The surface this binder covers is a mostly helical face of its target, a bacterial RelE/ParE family toxin from a type II toxin-antitoxin system. It combines a stretch rich in phenylalanine and isoleucine with neighbouring polar and positively charged side chains. The binder is a 65-residue miniprotein that meets it mainly through its second and third helices. Every structure and outcome here is a computed prediction, and none comes from an experiment.

Target sequence: MQRWKIAFYENEDGNYPVQDYLFDGKNETDFIVIFNVIQRLSRIGQYLLDTNMAKRLGGDLYELRKNRHRIIYAQDGDRFILLSAFLKKTQKTPTKELIRAKKHLEKYRKTGKCLEFNIPDSR

Starting binder: MKKVKEFISKLTKKQLKKLAKKIPYLKTYKKKWLKNIKEFGEDPSKVSDEEFQEDMISFISFLVR

Backbone model:
Amino acid sequence: MQRWKIAFYENEDGNYPVQDYLFDGKNETDFIVIFNVIQRLSRIGQYLLDTNMAKRLGGDLYELRKNRHRIIYAQDGDRFILLSAFLKKTQKTPTKELIRAKKHLEKYRKTGKCLEFNIPDSR
Amino acid sequence: MKKVKEFISKLTKKQLKKLAKKIPYLKTYKKKWLKNIKEFGEDPSKVSDEEFQEDMISFISFLVR
């Protein structure tokens, strides 16, 4: 049973940058393992921060980590919003990625637009 | 795999077409899921089959939306 909702930030064009990153062909090898980290976040929430798969970035931002993949997210009540994704080039999160994620979070807080990751009722 | 099979049986024709394009991911999902559990530091023999089926259903739901 999942405990936290996962949602993908929707940009002004109606696209989902994190979803698009996951389906990008250059990331195909790692797609399942990245998605499993997202599923783990949904199951254990903030306890993921006690592992090497998540890190607090400051300013309400957090980062999922697997191999070189990074997904910046924020918490909104019982929901985690996946804001942006990138491939790690350096040990520190680039300032441009932090700025991008902050802009996505501000837009999300204003519009509420996202695509929620639903688990069907198993009955 | 009872819950997974039941979930697939409820998909629309449109969703089944989307899933058919993603079959390679389904064939490898269990193996990679188990590998990730081990890398997370958990014993795969202690992880429930129900947890695996819930994760696989959520993965399929993601693939077909």
């Amino acid at each position: 049973m999942q405990r936290w909702k996962i949602a993908f930030y929707e940009n002004e064009d109606g696209n989902y940058p994190v979803q698009d990153y996951l389906f990008d062909g250059k990331n195909e090898t790692d797609f399942i393992v990245i998605f499993n980290v997202i599923q783990r976040l949904s199951r254990i929430g903030q306890y993921l921060l006690d592992t090497n798969m998540a890190k607090r970035l400051g300013g309400d931002l957090y980062e999922l980590r697997k191999n070189r993949h990074r997904i910046i997210y924020a918490q909104d009540g019982d929901r985690f919003i996946l804001l942006s994704a990138f491939l790690k080039k350096t040990q520190k999160t680039p300032t441009k990625e932090l700025i991008r994620a902050k802009k996505h979070l501000e837009k999300y807080r204003k519009t509420g637009k996202c695509l929620e990751f639903n688990i069907p009722d198993s009955r | 795999m009872k819950k997974v099979k039941e979930f697939i049986s409820k998909l629309t024709k449109k969703q089944l077409k989307k899933l058919a394009k993603k079959i390679p991911y389904l064939k490898t999902y269990k193996k990679k899921w188990l590998k990730n559990i081990k890398e997370f530091g958990e014993d795969p023999s202690k992880v429930s089959d129900e947890e695996f089926q819930e994760d696989m259903i959520s993965f399929i739901s993601f693939l077909v939306r």

Each step makes one or more swaps in the binder and is compared with the best design so far, initially the starting sequence.

Q: Should D55M be avoided?

A: Yes, predicted binding drops. Asp55, in the binder's third helix, forms a salt bridge with target Arg43. Methionine keeps the backbone hydrogen bond to target Gln39 and packs against both residues, but this apparently cannot replace the charge pairing.

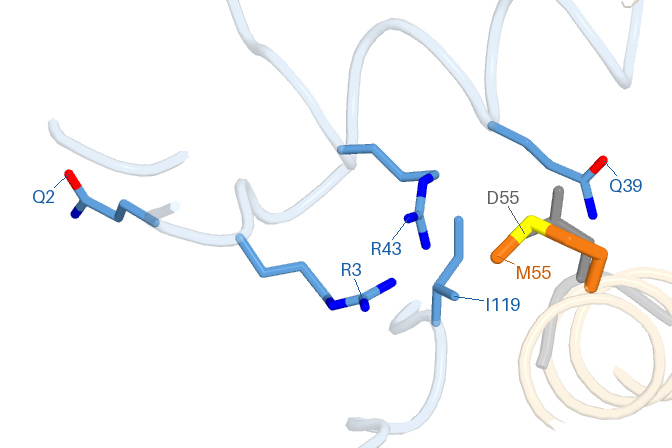
D55M near target Gln39 and Arg43, with the old side chain gray, the new one orange and target residues blue. Dashes in these pictures mark polar contacts in a single prediction; the text follows the consensus of the predictions, so the two can differ.

Q: Can you tell me whether Y25A with E39L improves or worsens binding?

A: The pair greatly worsens predicted binding, and no reliable pose emerges. In the second helix, binder Tyr25 rests on target Glu28, Phe31 and Ile32, while binder Glu39 pairs with target Lys66. A ring and a charge disappear together, so either loss could be responsible.

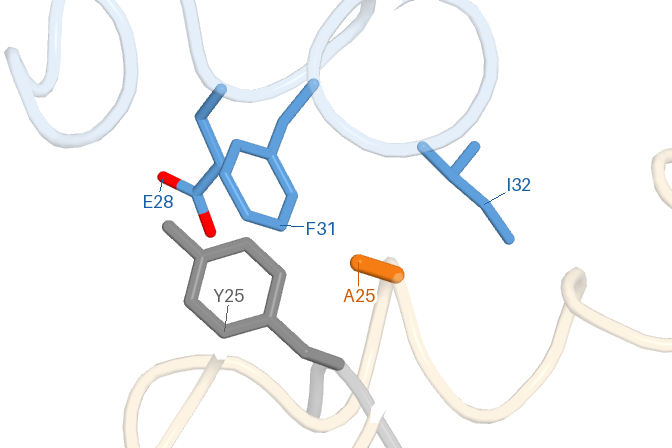
Y25A beside target Glu28, Phe31 and Ile32.

Q: What's the effect of K32E, E39F and E51P?

A: Negative, in the prediction, and the binder shifts. Its position 32 loses a hydrogen bond to the backbone of target Thr29. Binder Phe39 finds packing on target Arg40, Ile44 and Met53, but the swaps at 39 and 51 remove salt bridges to target Lys66 and Arg43, possibly outweighing that gain.

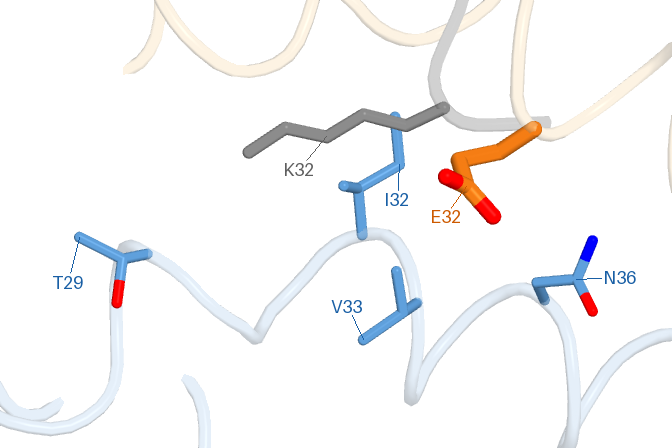
K32E among target Thr29, Ile32, Val33 and Asn36.

Q: Should K32V be avoided?

A: No, it boosts predicted binding. Valine gives up lysine's hydrogen bond but packs against target Thr29, Ile32 and Val33, and binder Pro24 and Thr28 gain contacts nearby. A compact, nonpolar side chain seems to suit this largely greasy spot. K32V is carried forward into the best design so far.

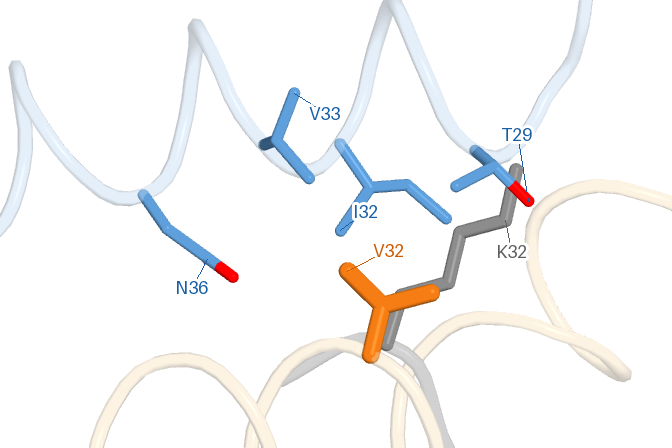
K32V with target Thr29, Ile32 and Val33.

Q: Do K3E, E42F and S61P together improve or worsen binding?

A: They worsen it sharply in the model. Binder position 3 has no lasting target contact either way. Loop residue 42 trades its salt bridge with target Arg40 for packing on Arg40, Ile44, Thr51 and Met53. Proline at 61 loses serine's faint contact with target Phe117 and may distort the third helix, though its share is unknown.

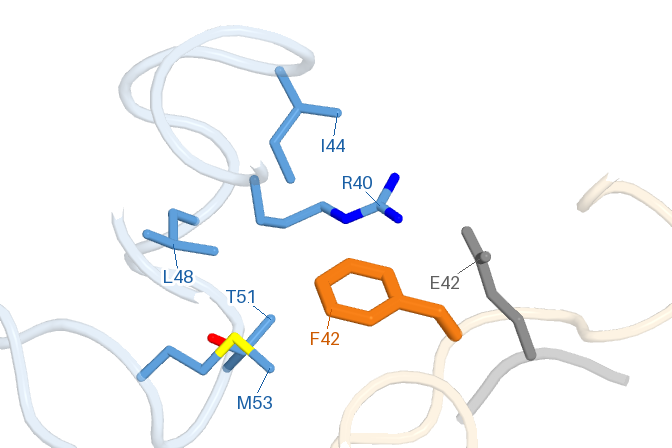
E42F near target Arg40, Ile44, Thr51 and Met53.

Q: What's the effect of E42A with F62M?

A: Negative, as computed. Alanine drops the bridge to target Arg40. Binder Phe62, late in the third helix, fills a pocket lined by target Phe8, Gln19, Leu22, Phe23, Phe31, Phe35 and Phe117. Methionine misses Gln19, Leu22 and Phe31, suggesting a poorer fit, although neither swap is isolated here.

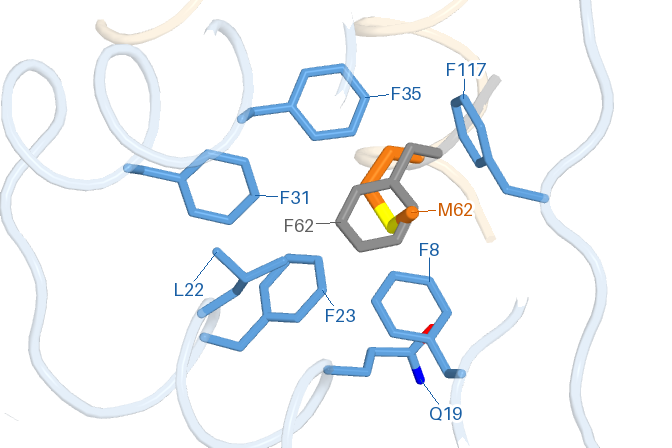
F62M amid target Phe8, Phe23, Phe31, Phe35 and Phe117.

Q: Should the combination of D55A, S58G and F59Y be avoided?

A: Yes, modelled binding drops steeply. Alanine loses the salt bridge to target Arg43. Glycine loses the hydrogen bond to target Gln39, only grazes the surface and may loosen the third helix. Tyrosine keeps phenylalanine's partners, target Phe31, Ile32 and Phe35. The damage could be shared.

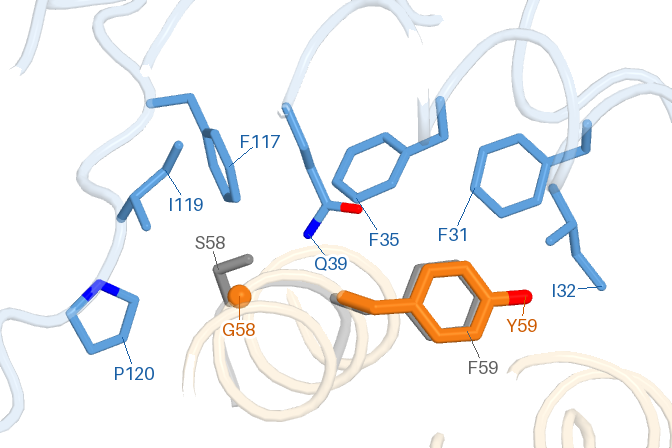
F59Y and S58G near target Phe31, Ile32, Phe35, Gln39 and Phe117.

Q: Can you tell me whether N36D, S58T and S61A improve or worsen binding?

A: They improve predicted binding. Binder position 36, in the second helix, exchanges a hydrogen bond with the target's own Asn36 for salt bridges to target Arg40 and Lys66. Binder Thr58 loses serine's hydrogen bond but packs on target Phe35, Gln39, Phe117 and Ile119, while binder Ala61 settles against target Phe117 and Pro120. Charge matching and snugger packing may both help, and all three swaps are kept.

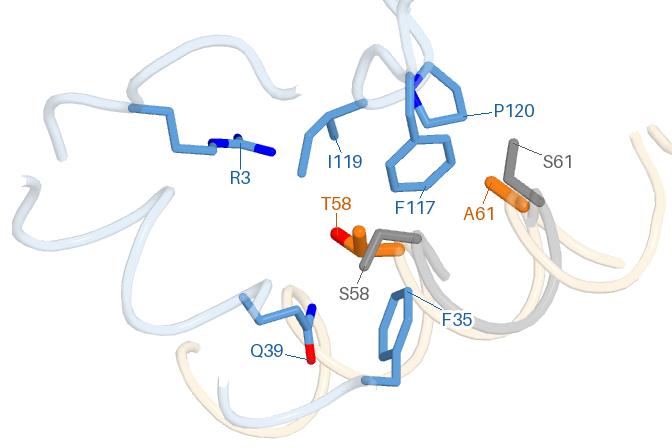
S58T and S61A beside target Phe35, Gln39, Phe117, Ile119 and Pro120.

Q: What's the effect of V32A with F62L?

A: Strongly negative, by prediction. Alanine still touches target Ile32 but no longer Thr29, and leucine fails to reach target Phe35 and Phe117. Both side chains shrink, which probably leaves their hydrophobic sites underfilled.

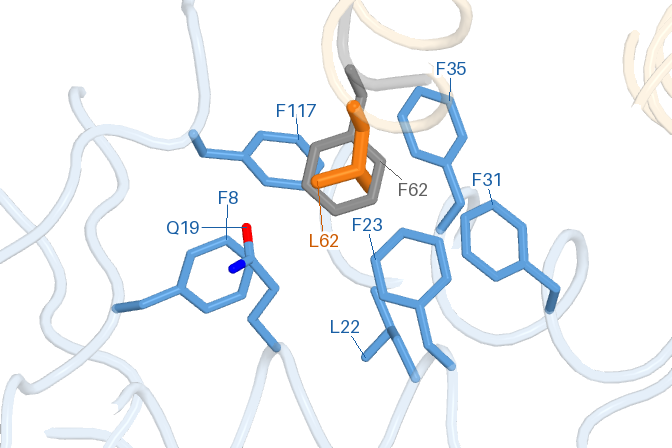
F62L among target Phe8, Leu22, Phe23, Phe31, Phe35 and Phe117.

Q: Should D36Y be avoided?

A: Yes, predicted binding falls a long way. Tyrosine packs on target Asn36, Val37 and Arg40 and hydrogen-bonds to the Asn36 backbone, but both of aspartate's salt bridges vanish. This lone swap suggests that a small acid suits the spot much better than a bulky neutral ring.

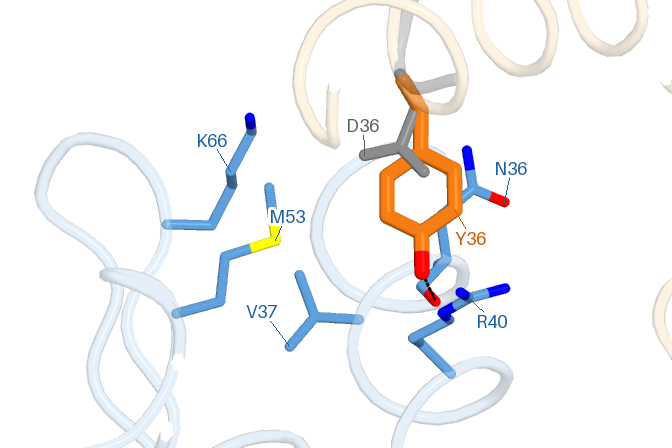
D36Y near target Asn36, Val37, Arg40 and Lys66.

Q: Does Y25F with D36P improve or worsen binding?

A: It worsens computed binding considerably. Phenylalanine preserves tyrosine's packing on target Glu28 and Phe31. Proline forfeits the bridges to target Arg40 and Lys66, only brushes target Asn36 and may kink the second helix. It is the likelier cause, but the missing tyrosine hydroxyl could also matter.

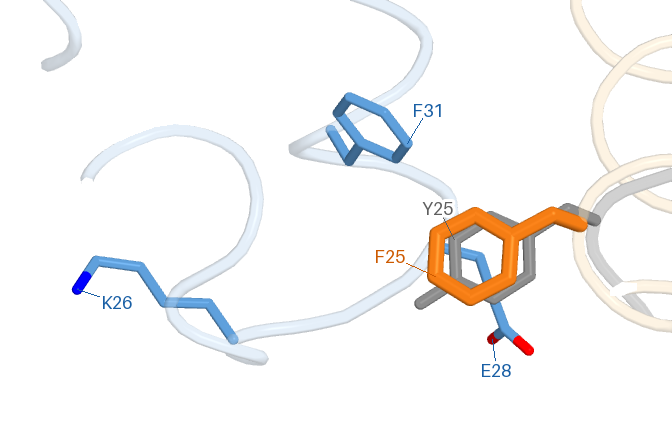
Y25F beside target Lys26, Glu28 and Phe31.

Q: What's the effect of V32W with W33S, in brief?

A: Very negative in the model, which finds no dependable binding arrangement. Tryptophan may be too large for valine's place against target Thr29 and Ile32. Binder Trp33 only skims target Asn36, but it might support the binder's own fold in a way serine cannot.

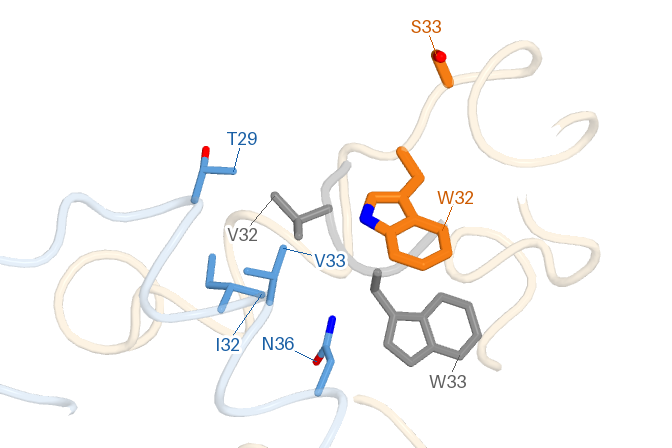
V32W and W33S, overlaid on the earlier design's pose, near target Thr29, Ile32, Val33 and Asn36.

Q: Should D36K with F59Y be avoided?

A: Yes, predicted binding drops severely, and the binder's placement becomes uncertain. Lysine puts a positive charge where aspartate pairs with target Arg40 and Lys66, so repulsion is plausible. Tyrosine also adds a hydroxyl at a position facing target Phe31, Ile32 and Phe35.

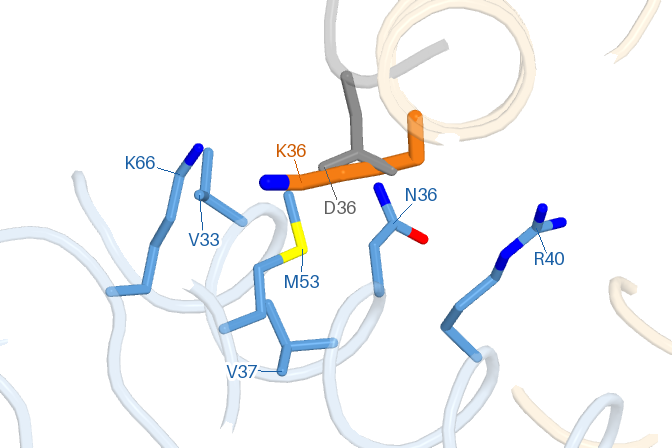
D36K near target Asn36, Arg40 and Lys66.

Q: Can you tell me whether E42M improves or worsens binding?

A: Neither; it looks neutral in the prediction. Methionine in this loop hardly meets target Arg40, but binder Glu51 picks up a salt bridge to that arginine, perhaps compensating for the one lost. The best design so far keeps Glu42.

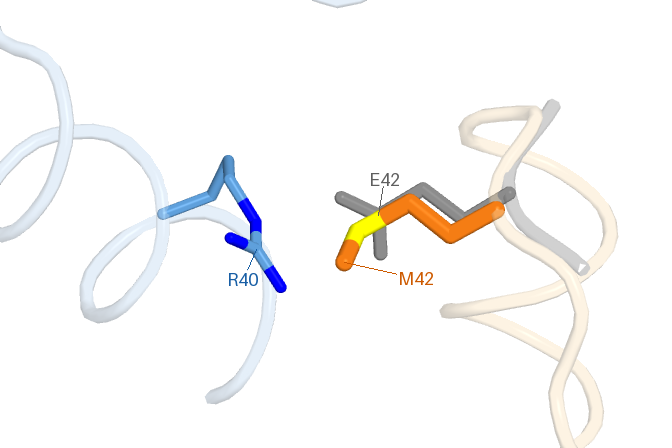
E42M beside target Arg40.

Q: What's the effect of F59Y alone?

A: Negative, as modelled. Both rings pack on target Phe31, Ile32 and Phe35, so the contacts do not explain the difference. One possibility is that burying a hydroxyl in this oily patch costs more than it returns.

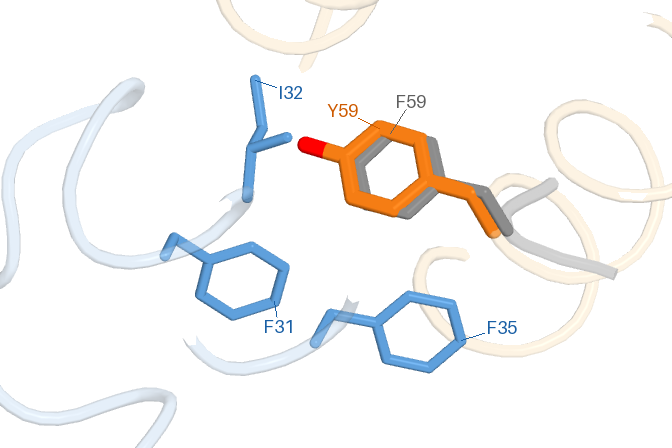
F59Y against target Phe31, Ile32 and Phe35.

Q: Should F59K with A61D be avoided?

A: Yes, expected binding drops heavily. Lysine lies along the same hydrophobic patch and hydrogen-bonds to target Asn36 and Gln39. Aspartate loses alanine's contact with target Pro120 and only grazes Phe117. Both swaps bring charge to nonpolar surfaces, a cost the new bonds apparently cannot repay.

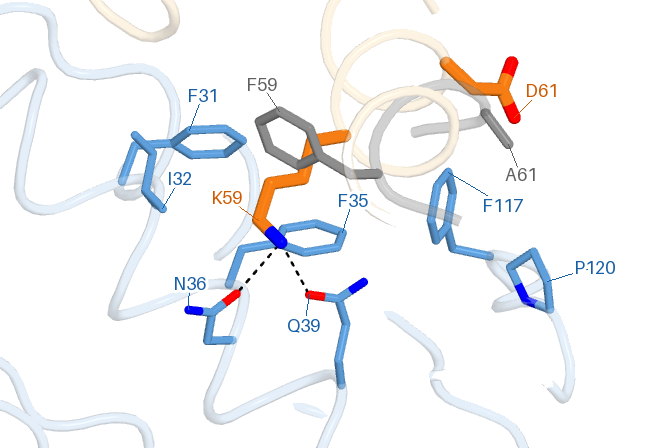
F59K and A61D near target Phe31, Ile32, Phe35, Phe117 and Pro120.

Q: Do K22Y and R65Q together improve or worsen binding?

A: They improve it in the prediction. In the second helix, tyrosine packs on target Phe23, which lysine scarcely reaches. At the binder's end, glutamine retains the hydrogen bond to target Gln19 but loses packing on Leu115 and Phe117. The new ring contact is a plausible benefit, though the swaps are not separated. Both join the best design so far.

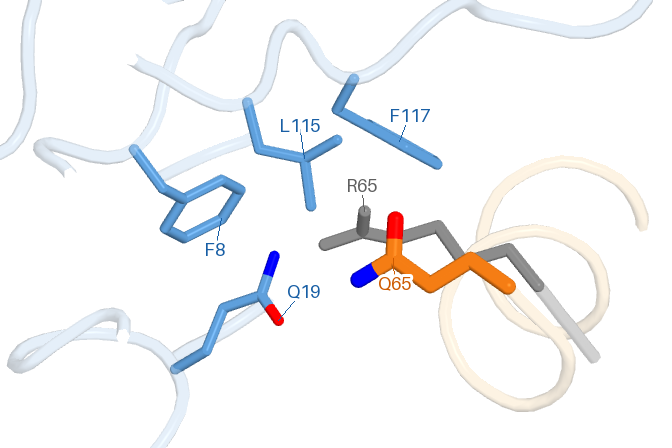
R65Q near target Gln19, Leu115 and Phe117.

Q: What's the effect of Y25H, Y29F and L63I?

A: Strongly negative, as computed. Histidine moves the hydrogen bond at binder position 25 from the backbone of target Lys26 to that of Glu28. Binder positions 29 and 63 keep their partners, target Ile32 and Phe31 respectively. Binder Pro24, Thr28 and Val32 all lose contacts, hinting that the second helix sits less well.

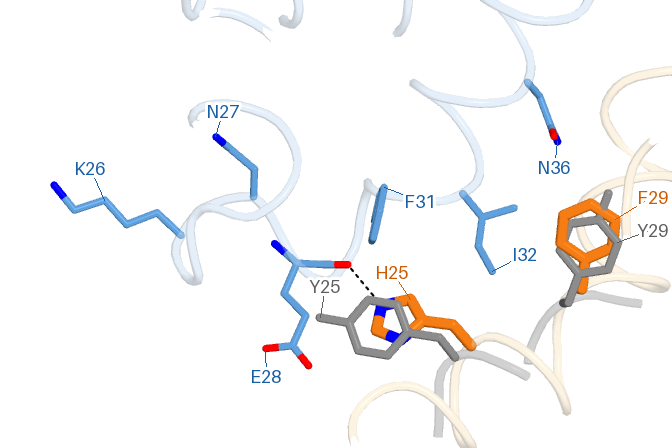
Y25H and Y29F near target Lys26, Glu28, Phe31 and Ile32.

Q: Should Y25H with D55M be avoided?

A: Yes, predicted binding drops greatly. Histidine stays against target Glu28 and Phe31 but loses the hydrogen bond to the Lys26 backbone, and binder Pro24, Thr28 and Val32 again lose contacts. Methionine trades the bridge to target Arg43 for packing on Gln39. D55M is unfavorable alone in the first step, so both swaps may contribute.

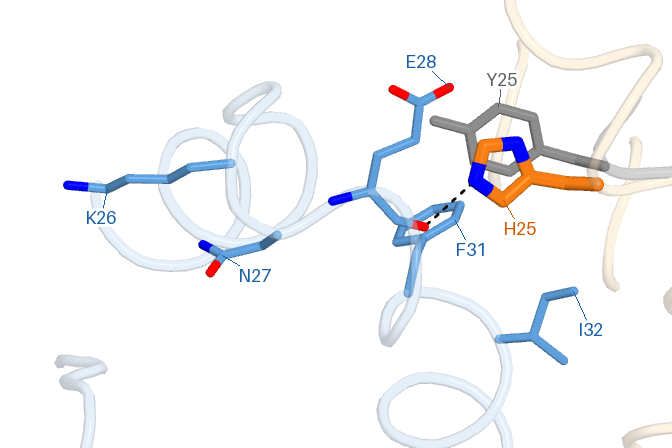
Y25H beside target Lys26, Glu28 and Phe31.

The best design overall carries K22Y, K32V, N36D, S58T, S61A and R65Q. Its predicted binding is far better than that of the start, and its interface is modelled with confidence.

Final binder: MKKVKEFISKLTKKQLKKLAKYIPYLKTYKKVWLKDIKEFGEDPSKVSDEEFQEDMITFIAFLVQ

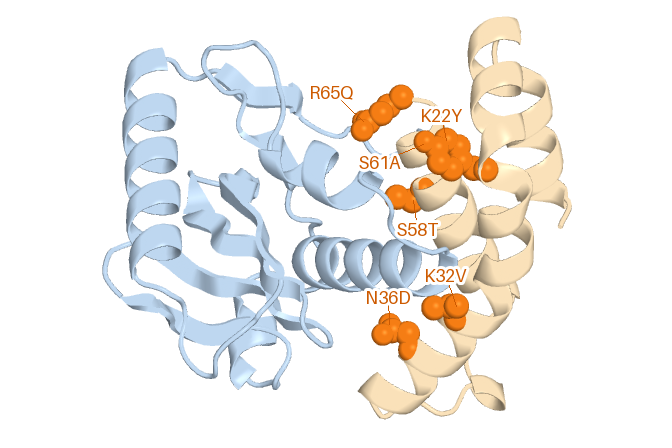
The whole final complex, with the target pale blue, the binder pale orange and side chains that differ from the start shown as orange spheres.

For this target, the predictions favor close nonpolar packing flanked by acidic side chains. Binder Phe62 fills the aromatic pocket, Phe59 covers target Phe31, Ile32 and Phe35, and compact Val32 fits against target Thr29 and Ile32. Binder Asp36 and Glu39 pair with target Lys66, and binder Asp55 with target Arg43, while the charge at binder position 42 appears dispensable. Small Thr58 and Ala61, aromatic Tyr22 and Tyr25, and polar Gln65 round out the binder's side, although their support comes only from combined swaps.

The predictions disfavor replacing the acids at binder positions 36 and 55 with larger neutral residues, or adding a hydroxyl at 59. Less directly, they warn against positive charge at 36, charge at 59 or 61, smaller side chains at 25 or 62, alanine or tryptophan at 32, and proline or glycine within the contacting helices.